# Fitting an antibody to a bacterial HEPN domain protein

A surface of helices and loops poses a mixed chemical problem. Exposed backbone groups need hydrogen-bond partners when water is displaced, while the nonpolar side chains beside them need a close fit. Here an antibody Fv faces such a site on a bacterial HEPN domain-containing protein. All structures and binding effects below are computed predictions, not experimental findings.

Target: MPPEGNDLGSPQDWLARARSNLSLARTLKTEDILWEDLCFQLQQAVEKSIKGVLLHCGVIFPYVHNISQLITLLKTSGIPWLEELDAAADLTEYAVEMRYPGFPEEAVEEDYRQALAIAERVVAWAETIINEANSATAQSPETGES

Starting antibody: VH: DVQLQESGPSLVKPSQTLSLTCSVTGDLLGVLGLSWIRKFPGNRLEYMGYVTPFERYYYNPSLKSRISITRDTSKNQYYLDLNSVTTEDTATYYCANINMDYWGQGTLVTVSA VL: DIVLTQSPATLSVTPGNSVSLSCRASQSVDEMFHWYQQKSHESPRLLIKYADERASGIPSRFRGRGRGTRFRLSINSVETEDFGMYFCQQFGQPPRTFGGGTKLEIK

Predicted starting complex, target first:
């Protein structure tokens, strides 16, 4: 029974917010912005994309920033996921550790570029699943075994 | 509101295939895919596997050579086939959604000669 | 497979008293862990999700705790409707597995 009075929004709402975070990470570049700040936006884009897909598929998910747990949930719920995107779990630290200046290493541009590449792919993956729900034929032919 | 209902034979002979159907009715928005679970005499539960609308399958390795889970989306039905059964497959069989927060009523299947 | 060991196997309690049930995992499952209740002649009912969140409609006398390998379910002031079987479940690593159950019965 889905909740009614405490609506989490639609999968499209989550995707729209994820795209907004992704856009902020790509367009808000001033000399005072830290690479960690942009990576935080990328973490948010990934988290919201995954949550949007989980909501789309009717999967109950925990209220966490831990992307590794969300990926585990995707995999154990039979939702298509690309193993090369498992690296998205590394972005979790930007949502948890950014509030403390004791972060072991400051993020650099290469960290941002890696995070951006992953986040772009995760957002695209989420768009494919959520938008292609209106087209049930988006799936590959049956693969059979798991 | 989602309702799940198991149906099929209550008695199966050894070496035959146990075939069950899970019918899903009501608000389908919360049903991603369908799991099968069984409960043995003595209260041991075993997760058997699932199928999802993405045609993704999972089968418990303990059953992998004998189990098949399929679906018919036009009928909102899901099927369990368990081949080559023995008396040790006697159990109450449940279907449930992936979250396992909606369960069928369960159906007891006895395997005996 | 991750083995879940529940203890005790049976708990006899007088209504109004409180109890605690344990479940231990052979490897860490983080919070990917649920508790189920099953009364006689009923299907299992999701009780606690993600180790510590009550499922919809579950009374506040039920509380879950734990992370990793050690989990507990507490029931404060047991009511007569609470008697039955309690199962823990992990889904952090396939296959999903269940504990052997704890039977809560009237003393």
């Amino acid at each position: 029974m889905p909740p009614e009075g405490n609506d989490l929004g639609s999968p499209q709402d989550w995707l729209a917010r994820a795209r907004s975070n992704l856009s902020l990470a790509r367009t808000l570049k001033t000399e005072d912005i830290l690479w960690e700040d942009l990576c935080f936006q990328l973490q948010q884009a990934v988290e919201k994309s995954i949550k949007g897909v989980l909501l789309h598929c009717g999967v109950i998910f925990p209220y966490v920033h831990n992307i590794s747990q969300l990926i585990t949930l995707l995999k154990t719920s039979g939702i298509p996921w690309l193993e090369e995107l498992d690296a998205a779990a590394d972005l979790t630290e930007y949502a948890v550790e950014m509030r403390y200046p004791g972060f072991p290493e400051e993020a650099v541009e290469e960290d941002y570029r890696q995070a951006l590449a992953i986040a772009e792919r995760v957002v695209a993956w989420a768009e494919t699943i959520i938008n292609e729900a209106n087209s049930a034929t988006a799936q590959s032919p049956e693969t059979g075994e798991s | 509101d989602v309702q799940l209902q198991e149906s099929g034979p209550s008695l199966v002979k050894p070496s035959q295939t146990l075939s069950l159907t899970c019918s899903v009715t009501g608000d389908l928005l919360g049903v991603l895919g369908l799991s099968w679970i069984r409960k043995f005499p003595g209260n041991r539960l075993e997760y058997m596997g699932y199928v999802t609308p993405f045609e993704r399958y999972y089968y418990n390795p303990s059953l992998k050579s004998r189990i098949s889970i399929t679906r018919d989306t036009s009928k909102n039905q899901y099927y369990l086939d368990l081949n080559s059964v023995t008396t040790e497959d006697t159990a109450t069989y449940y279907c449930a959604n992936i979250n396992m927060d909606y369960w069928g009523q369960g159906t007891l299947v006895t395997v005996s000669a | 497979d991750i083995v879940l060991t529940q203890s005790p196997a049976t708990l006899s309690v007088t209504p109004g008293n409180s109890v605690s049930l344990s479940c231990r995992a052979s490897q860490s499952v983080d919070e990917m862990f649920h508790w189920y209740q099953q009364k006689s002649h009923e299907s299992p009912r999701l009780l606690i999700k993600y180790a510590d969140e009550r499922a919809s409609g579950i009374p506040s006398r039920f509380r879950g705790r734990g992370r990793g390998t050690r989990f507990r379910l507490s029931i404060n002031s047991v009511e007569t409707e609470d008697f039955g079987m309690y199962f823990c479940q992990q889904f952090g690593q396939p296959p999903r597995t269940f504990g052997g159950g704890t039977k809560l019965e009237i003393k």

Numbering runs sequentially along each chain, without an antibody scheme. Antibody residues are labelled heavy or light. Each design is built on and compared with the incumbent, the best design so far.

## Light K49H + light R96Y

Predicted binding after light K49H + R96Y is far weaker. Light K49, in the framework, only grazes target I60, while light R96 in CDR-L3 hydrogen-bonds to the backbone of target T76. Tyrosine may not reproduce that bond, but the variant has no reliable modelled position and neither replacement is isolated. The starting design stays.

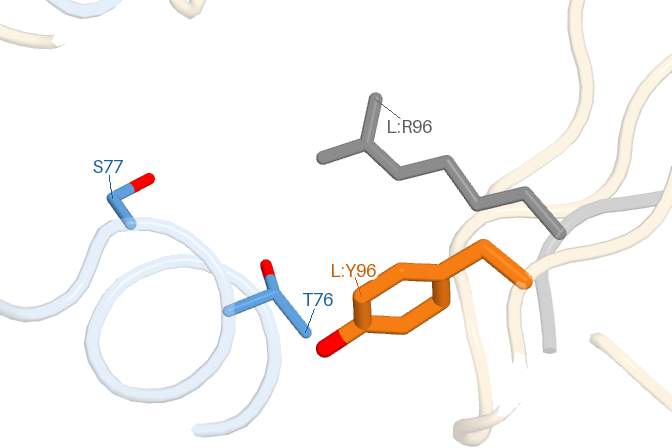
Light R96Y beside target T76 and S77, with the old side chain gray, the new one orange and target residues blue. Here and below, any dashes link polar atoms that lie close in one sampled model; the text counts only contacts that most of the models share.

## Heavy Y50H + heavy Y57R

The heavy Y50H + Y57R variant is predicted to bind far worse and is dropped. In CDR-H2, heavy Y50 rests against target G78 and bonds to its backbone, while heavy Y57 merely brushes the target's C-terminal tail. Histidine may be too short to make the bond, although no dependable complex emerges to confirm this.

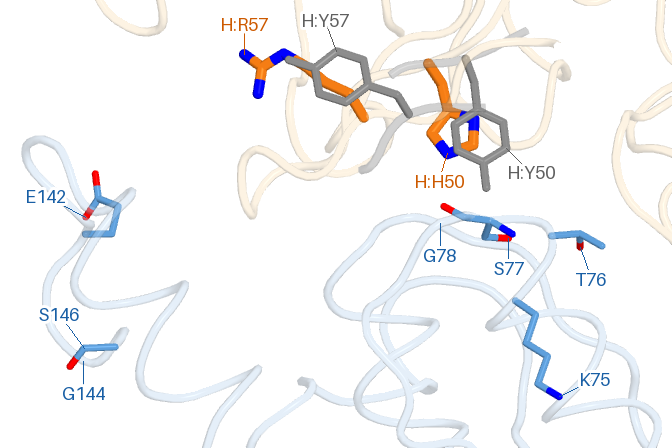
Heavy Y50H + Y57R with target K75 through G78, E142, G144 and S146.

## Light M32F

Benchmarked against the incumbent, light M32F ranks far lower for predicted binding. This CDR-L1 methionine lies against target Q69, and with phenylalanine the antibody cannot be placed with confidence. Both are nonpolar, so the likely problem is a rigid ring where a flexible chain fits. Methionine stays.

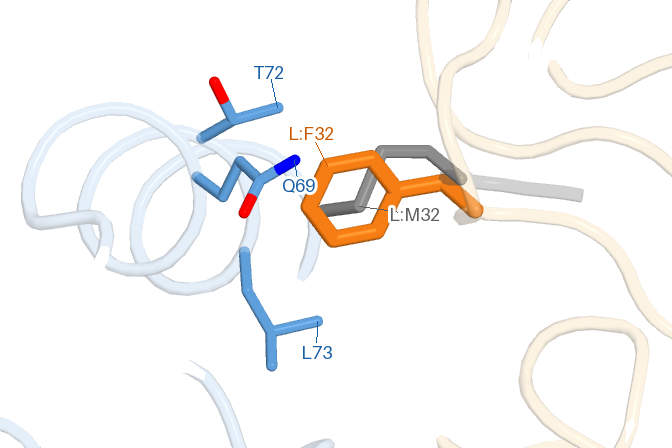
Light M32F beside target Q69, T72 and L73.

## Heavy I98F + heavy N99Q

Here heavy I98F + N99Q sharply lowers predicted binding. In CDR-H3, heavy I98 contacts target S77, and heavy N99 bonds to the backbone of target G58 and I60. Both replacements add bulk, which suggests crowding, but the variant's binding geometry is uncertain. Neither is kept.

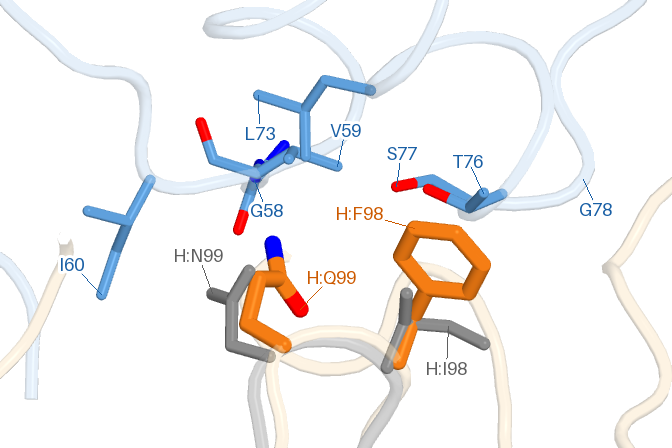
Heavy I98F + N99Q laid onto the earlier design's pose, near target G58 through I60 and T76 through G78.

## Heavy E55L + heavy R56I

Predicted affinity for the heavy E55L + R56I variant goes up, making it the incumbent. Heavy E55 sits near the like charge of target E142; leucine removes that charge and makes no lasting contact. Heavy I56 keeps arginine's contacts with target G78 and P80 and adds I79. Less repulsion, better nonpolar packing or both could explain this CDR-H2 gain.

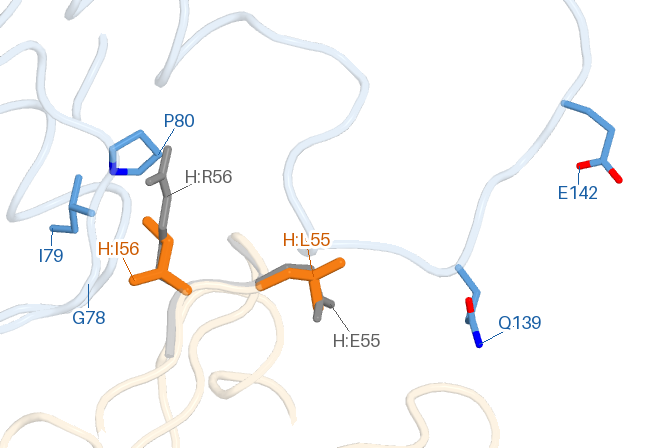
Heavy E55L + R56I with target G78, I79, P80, Q139 and E142.

## Heavy I56S

Modelled binding after heavy I56S is much weaker. Serine gains a hydrogen bond to the backbone of target G78 but loses target I79 and P80, and the antibody shifts. The bond apparently cannot replace the hydrocarbon surface that isoleucine, or arginine's long stem, supplies. Isoleucine stays.

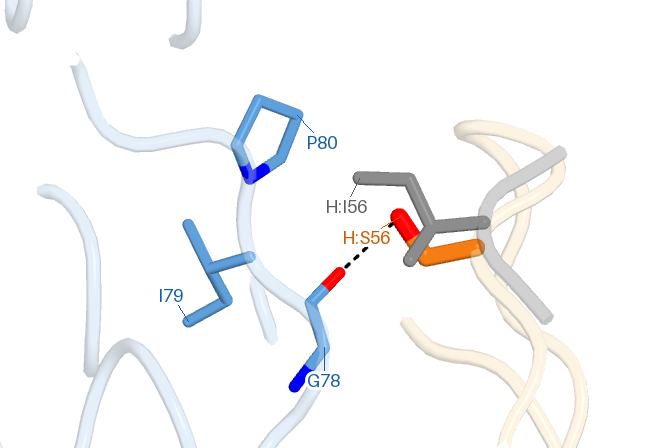
Heavy I56S beside target G78, I79 and P80.

## Heavy Y50A + light F91R

The heavy Y50A + light F91R variant is expected to bind far worse and is discarded. In the incumbent, heavy Y50 covers target T76 through G78 and bonds to the backbone of target K75 and G78. Alanine loses all of this. In CDR-L3, light R91 keeps phenylalanine's contact with target L73 and adds a bond to target S77, but the antibody moves and light R96 loses its backbone bond. The missing tyrosine is a plausible cause, though it is not isolated.

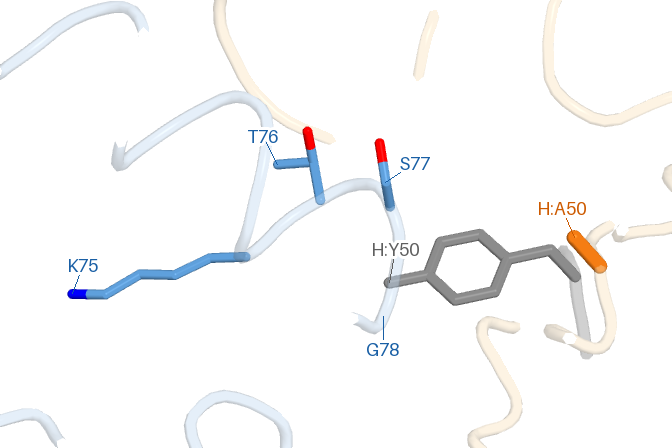
Heavy Y50A beside target K75 through G78.

## Heavy G30T + heavy T52N

Against the incumbent, heavy G30T + T52N ranks far lower for computed binding and is set aside. Heavy G30 in CDR-H1 has no persistent target contact, whereas heavy T52 touches target G78 and bonds to its backbone. Asparagine might disturb that bond, or losing glycine might strain its loop. Without a trustworthy bound structure, both remain possible.

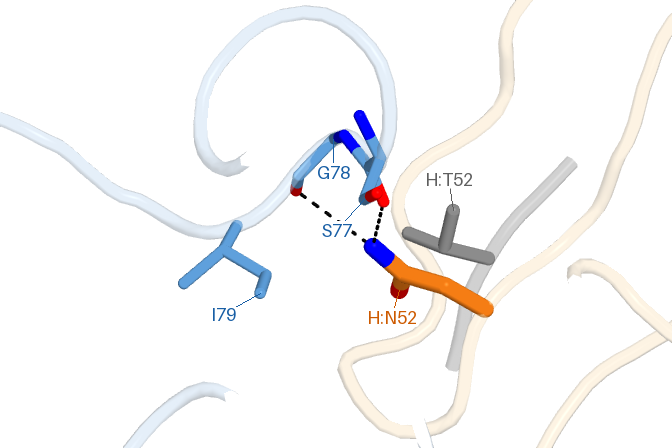
Heavy T52N beside target S77, G78 and I79.

## Heavy P53K

Here heavy P53K raises predicted binding and is carried forward. The CDR-H2 proline only skims target A136, and lysine finds no stable partner. The antibody repositions, however, so that heavy L32 gains target I79 while light M32 leaves target Q69. The benefit is probably indirect, perhaps from freeing the backbone of proline's constraint.

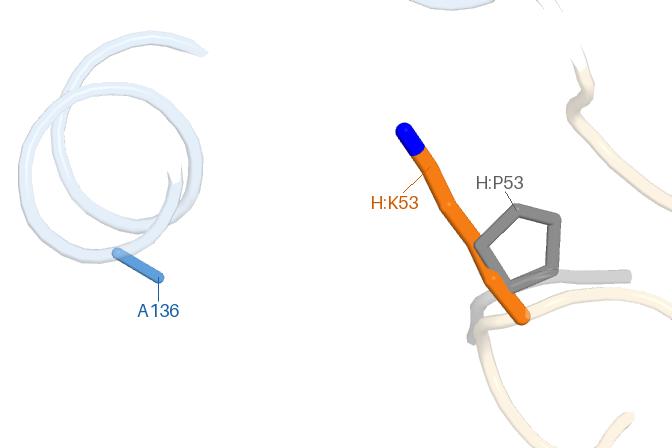
Heavy P53K with target A136.

## Heavy I98G

Predicted affinity for the heavy I98G variant goes down steeply, so isoleucine stays. Glycine gives up the contact with target S77, probably leaving a gap and loosening CDR-H3. Even a polar residue such as serine can offer a useful packing surface.

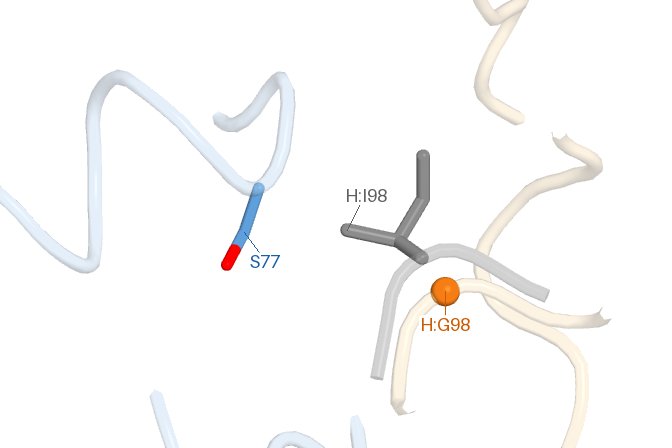
Heavy I98G beside target S77.

## Heavy F54N

Computed binding after heavy F54N is far weaker. The CDR-H2 phenylalanine sits on a nonpolar patch formed by target C57, P80 and I129. The variant yields no convincing bound arrangement, presumably because a small polar amide covers that patch poorly. Phenylalanine is retained.

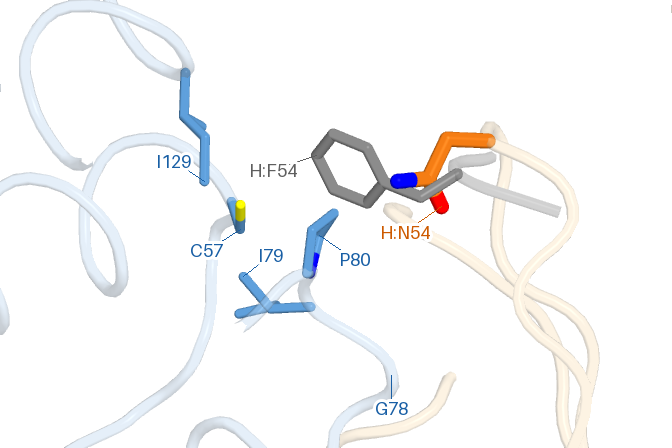
Heavy F54N laid onto the earlier design's pose, with target C57, G78, I79, P80 and I129.

## Light Y50W + light P94T

The light Y50W + P94T variant is predicted to bind about as well, so the incumbent stands. In CDR-L2, tryptophan preserves the bond to the backbone of target I60 and the contacts with F61 and P62, while trading packing against target I60 for L73. In CDR-L3, threonine has less contact with target T76 than proline does, and elsewhere light M32 gains target T72. These gains and losses may cancel.

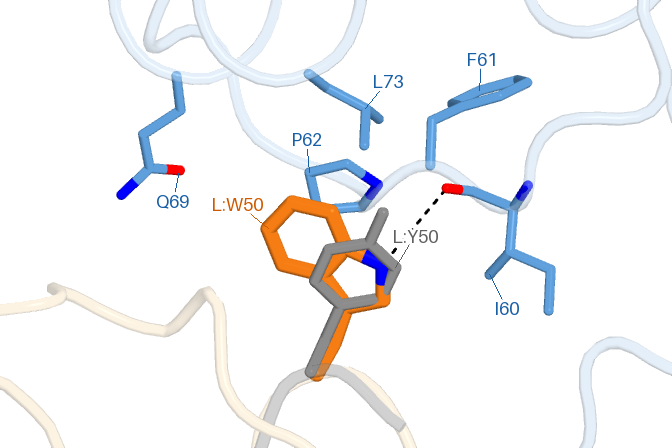
Light Y50W with target I60, F61, P62, Q69 and L73.

## Heavy L32S + light E31H

Benchmarked against the incumbent, heavy L32S + light E31H ranks lower for predicted binding and is not kept. Heavy L32 in CDR-H1 touches target C57, S77 and I79; serine retains only C57, adding a bond to its backbone. Light H31 in CDR-L1 exchanges glutamate's hydrogen bond to target Q69 for packing against P62 and Q69. Either the lost leucine surface or the lost bond could be responsible.

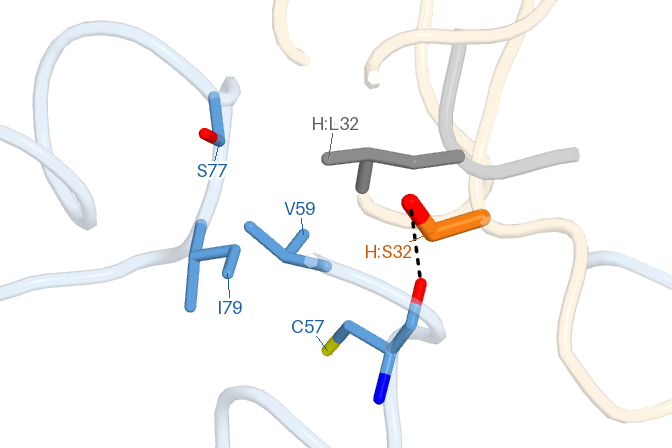
Heavy L32S with target C57, V59, S77 and I79.

## Heavy V31N + heavy Y57L + light G92H + light P94L

Here heavy V31N + Y57L with light G92H + P94L raises modelled binding, giving a new incumbent. Neither heavy position holds a target contact before or after. Light H92 brushes target T76 as well as the T72 that glycine grazes, and light L94 lies against T76 as proline does. Light M32 gains target T72, while light R96 loses its bond to T76. A better fit along this helix is possible, but the contacts do not single out a cause.

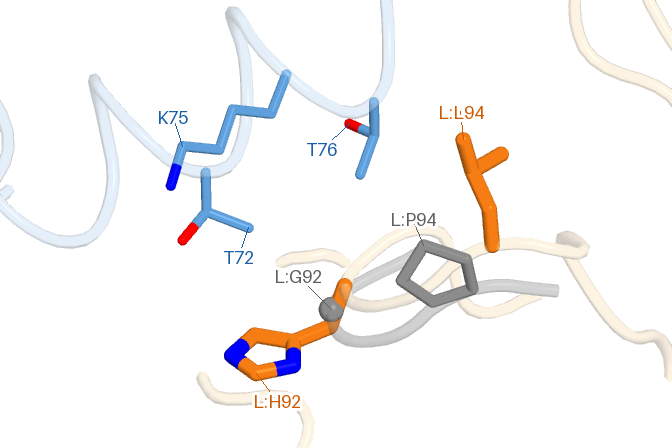
Light G92H + P94L beside target T72, K75 and T76.

## Heavy N99Q

Predicted affinity for the heavy N99Q variant stays about the same, and asparagine is kept. Glutamine still touches target V59 but loses the backbone bonds to target G58 and I60, and light D30 parts from target Q69. The contacts do not explain why this costs so little. The result points toward heavy I98F as the trouble in the earlier pair, although the surrounding sequence now differs.

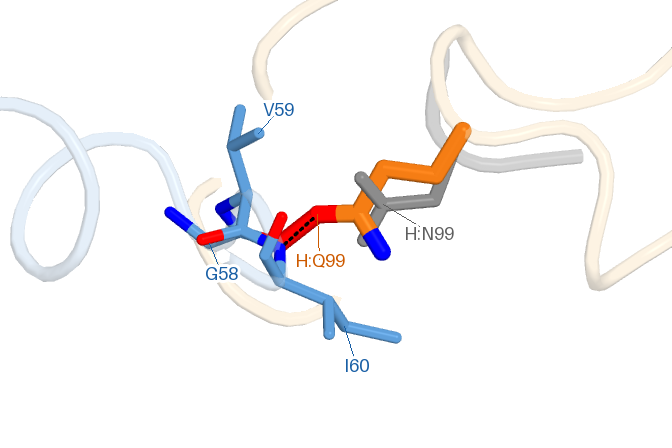
Heavy N99Q beside target G58, V59 and I60.

## The resulting design and what the target favors

The best design carries heavy V31N + P53K + E55L + R56I + Y57L and light G92H + P94L. It is predicted to bind far better than the start, with a confidently modelled interface.

Final antibody: VH: DVQLQESGPSLVKPSQTLSLTCSVTGDLLGNLGLSWIRKFPGNRLEYMGYVTKFLILYYNPSLKSRISITRDTSKNQYYLDLNSVTTEDTATYYCANINMDYWGQGTLVTVSA VL: DIVLTQSPATLSVTPGNSVSLSCRASQSVDEMFHWYQQKSHESPRLLIKYADERASGIPSRFRGRGRGTRFRLSINSVETEDFGMYFCQQFHQLPRTFGGGTKLEIK

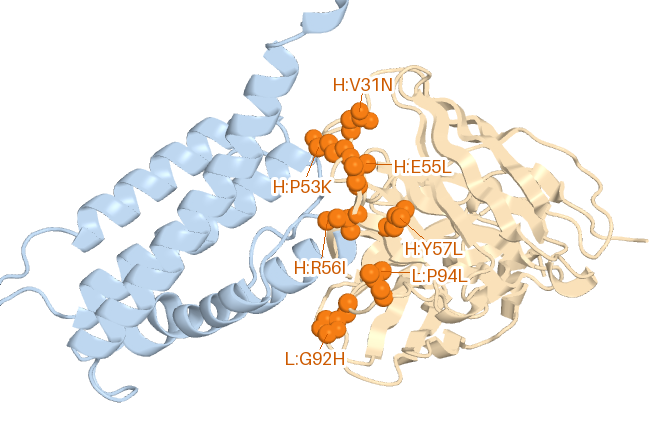
The final complex, with the target pale blue, the antibody pale orange and side chains that differ from the start as orange spheres.

The predictions favor nonpolar cover over target C57, I79, P80 and I129, with an aromatic ring at heavy 54, isoleucine at heavy 56 and probably leucine at heavy 32. They also favor a medium-sized aliphatic side chain at heavy 98 against target S77, and flexible methionine at light 32. Heavy Y50 and T52 supply hydrogen bonds to the backbone of target G78, and light E31 bonds to target Q69, although the evidence for keeping them comes from paired replacements.

There appears to be more freedom around target G58 through P62, where heavy 99 accepts either amide and light 50 seems to accept tyrosine or tryptophan. Nonpolar light F91 and L94 cover target L73 and T76. Away from direct contact, the predictions prefer lysine to proline at heavy 53, and possibly no negative charge at heavy 55.

They disfavor small polar residues at heavy 54 and 56, glycine at heavy 98, and phenylalanine at light 32 and probably heavy 98. On this target, trading well-fitted packing for a new hydrogen bond is expected to weaken binding.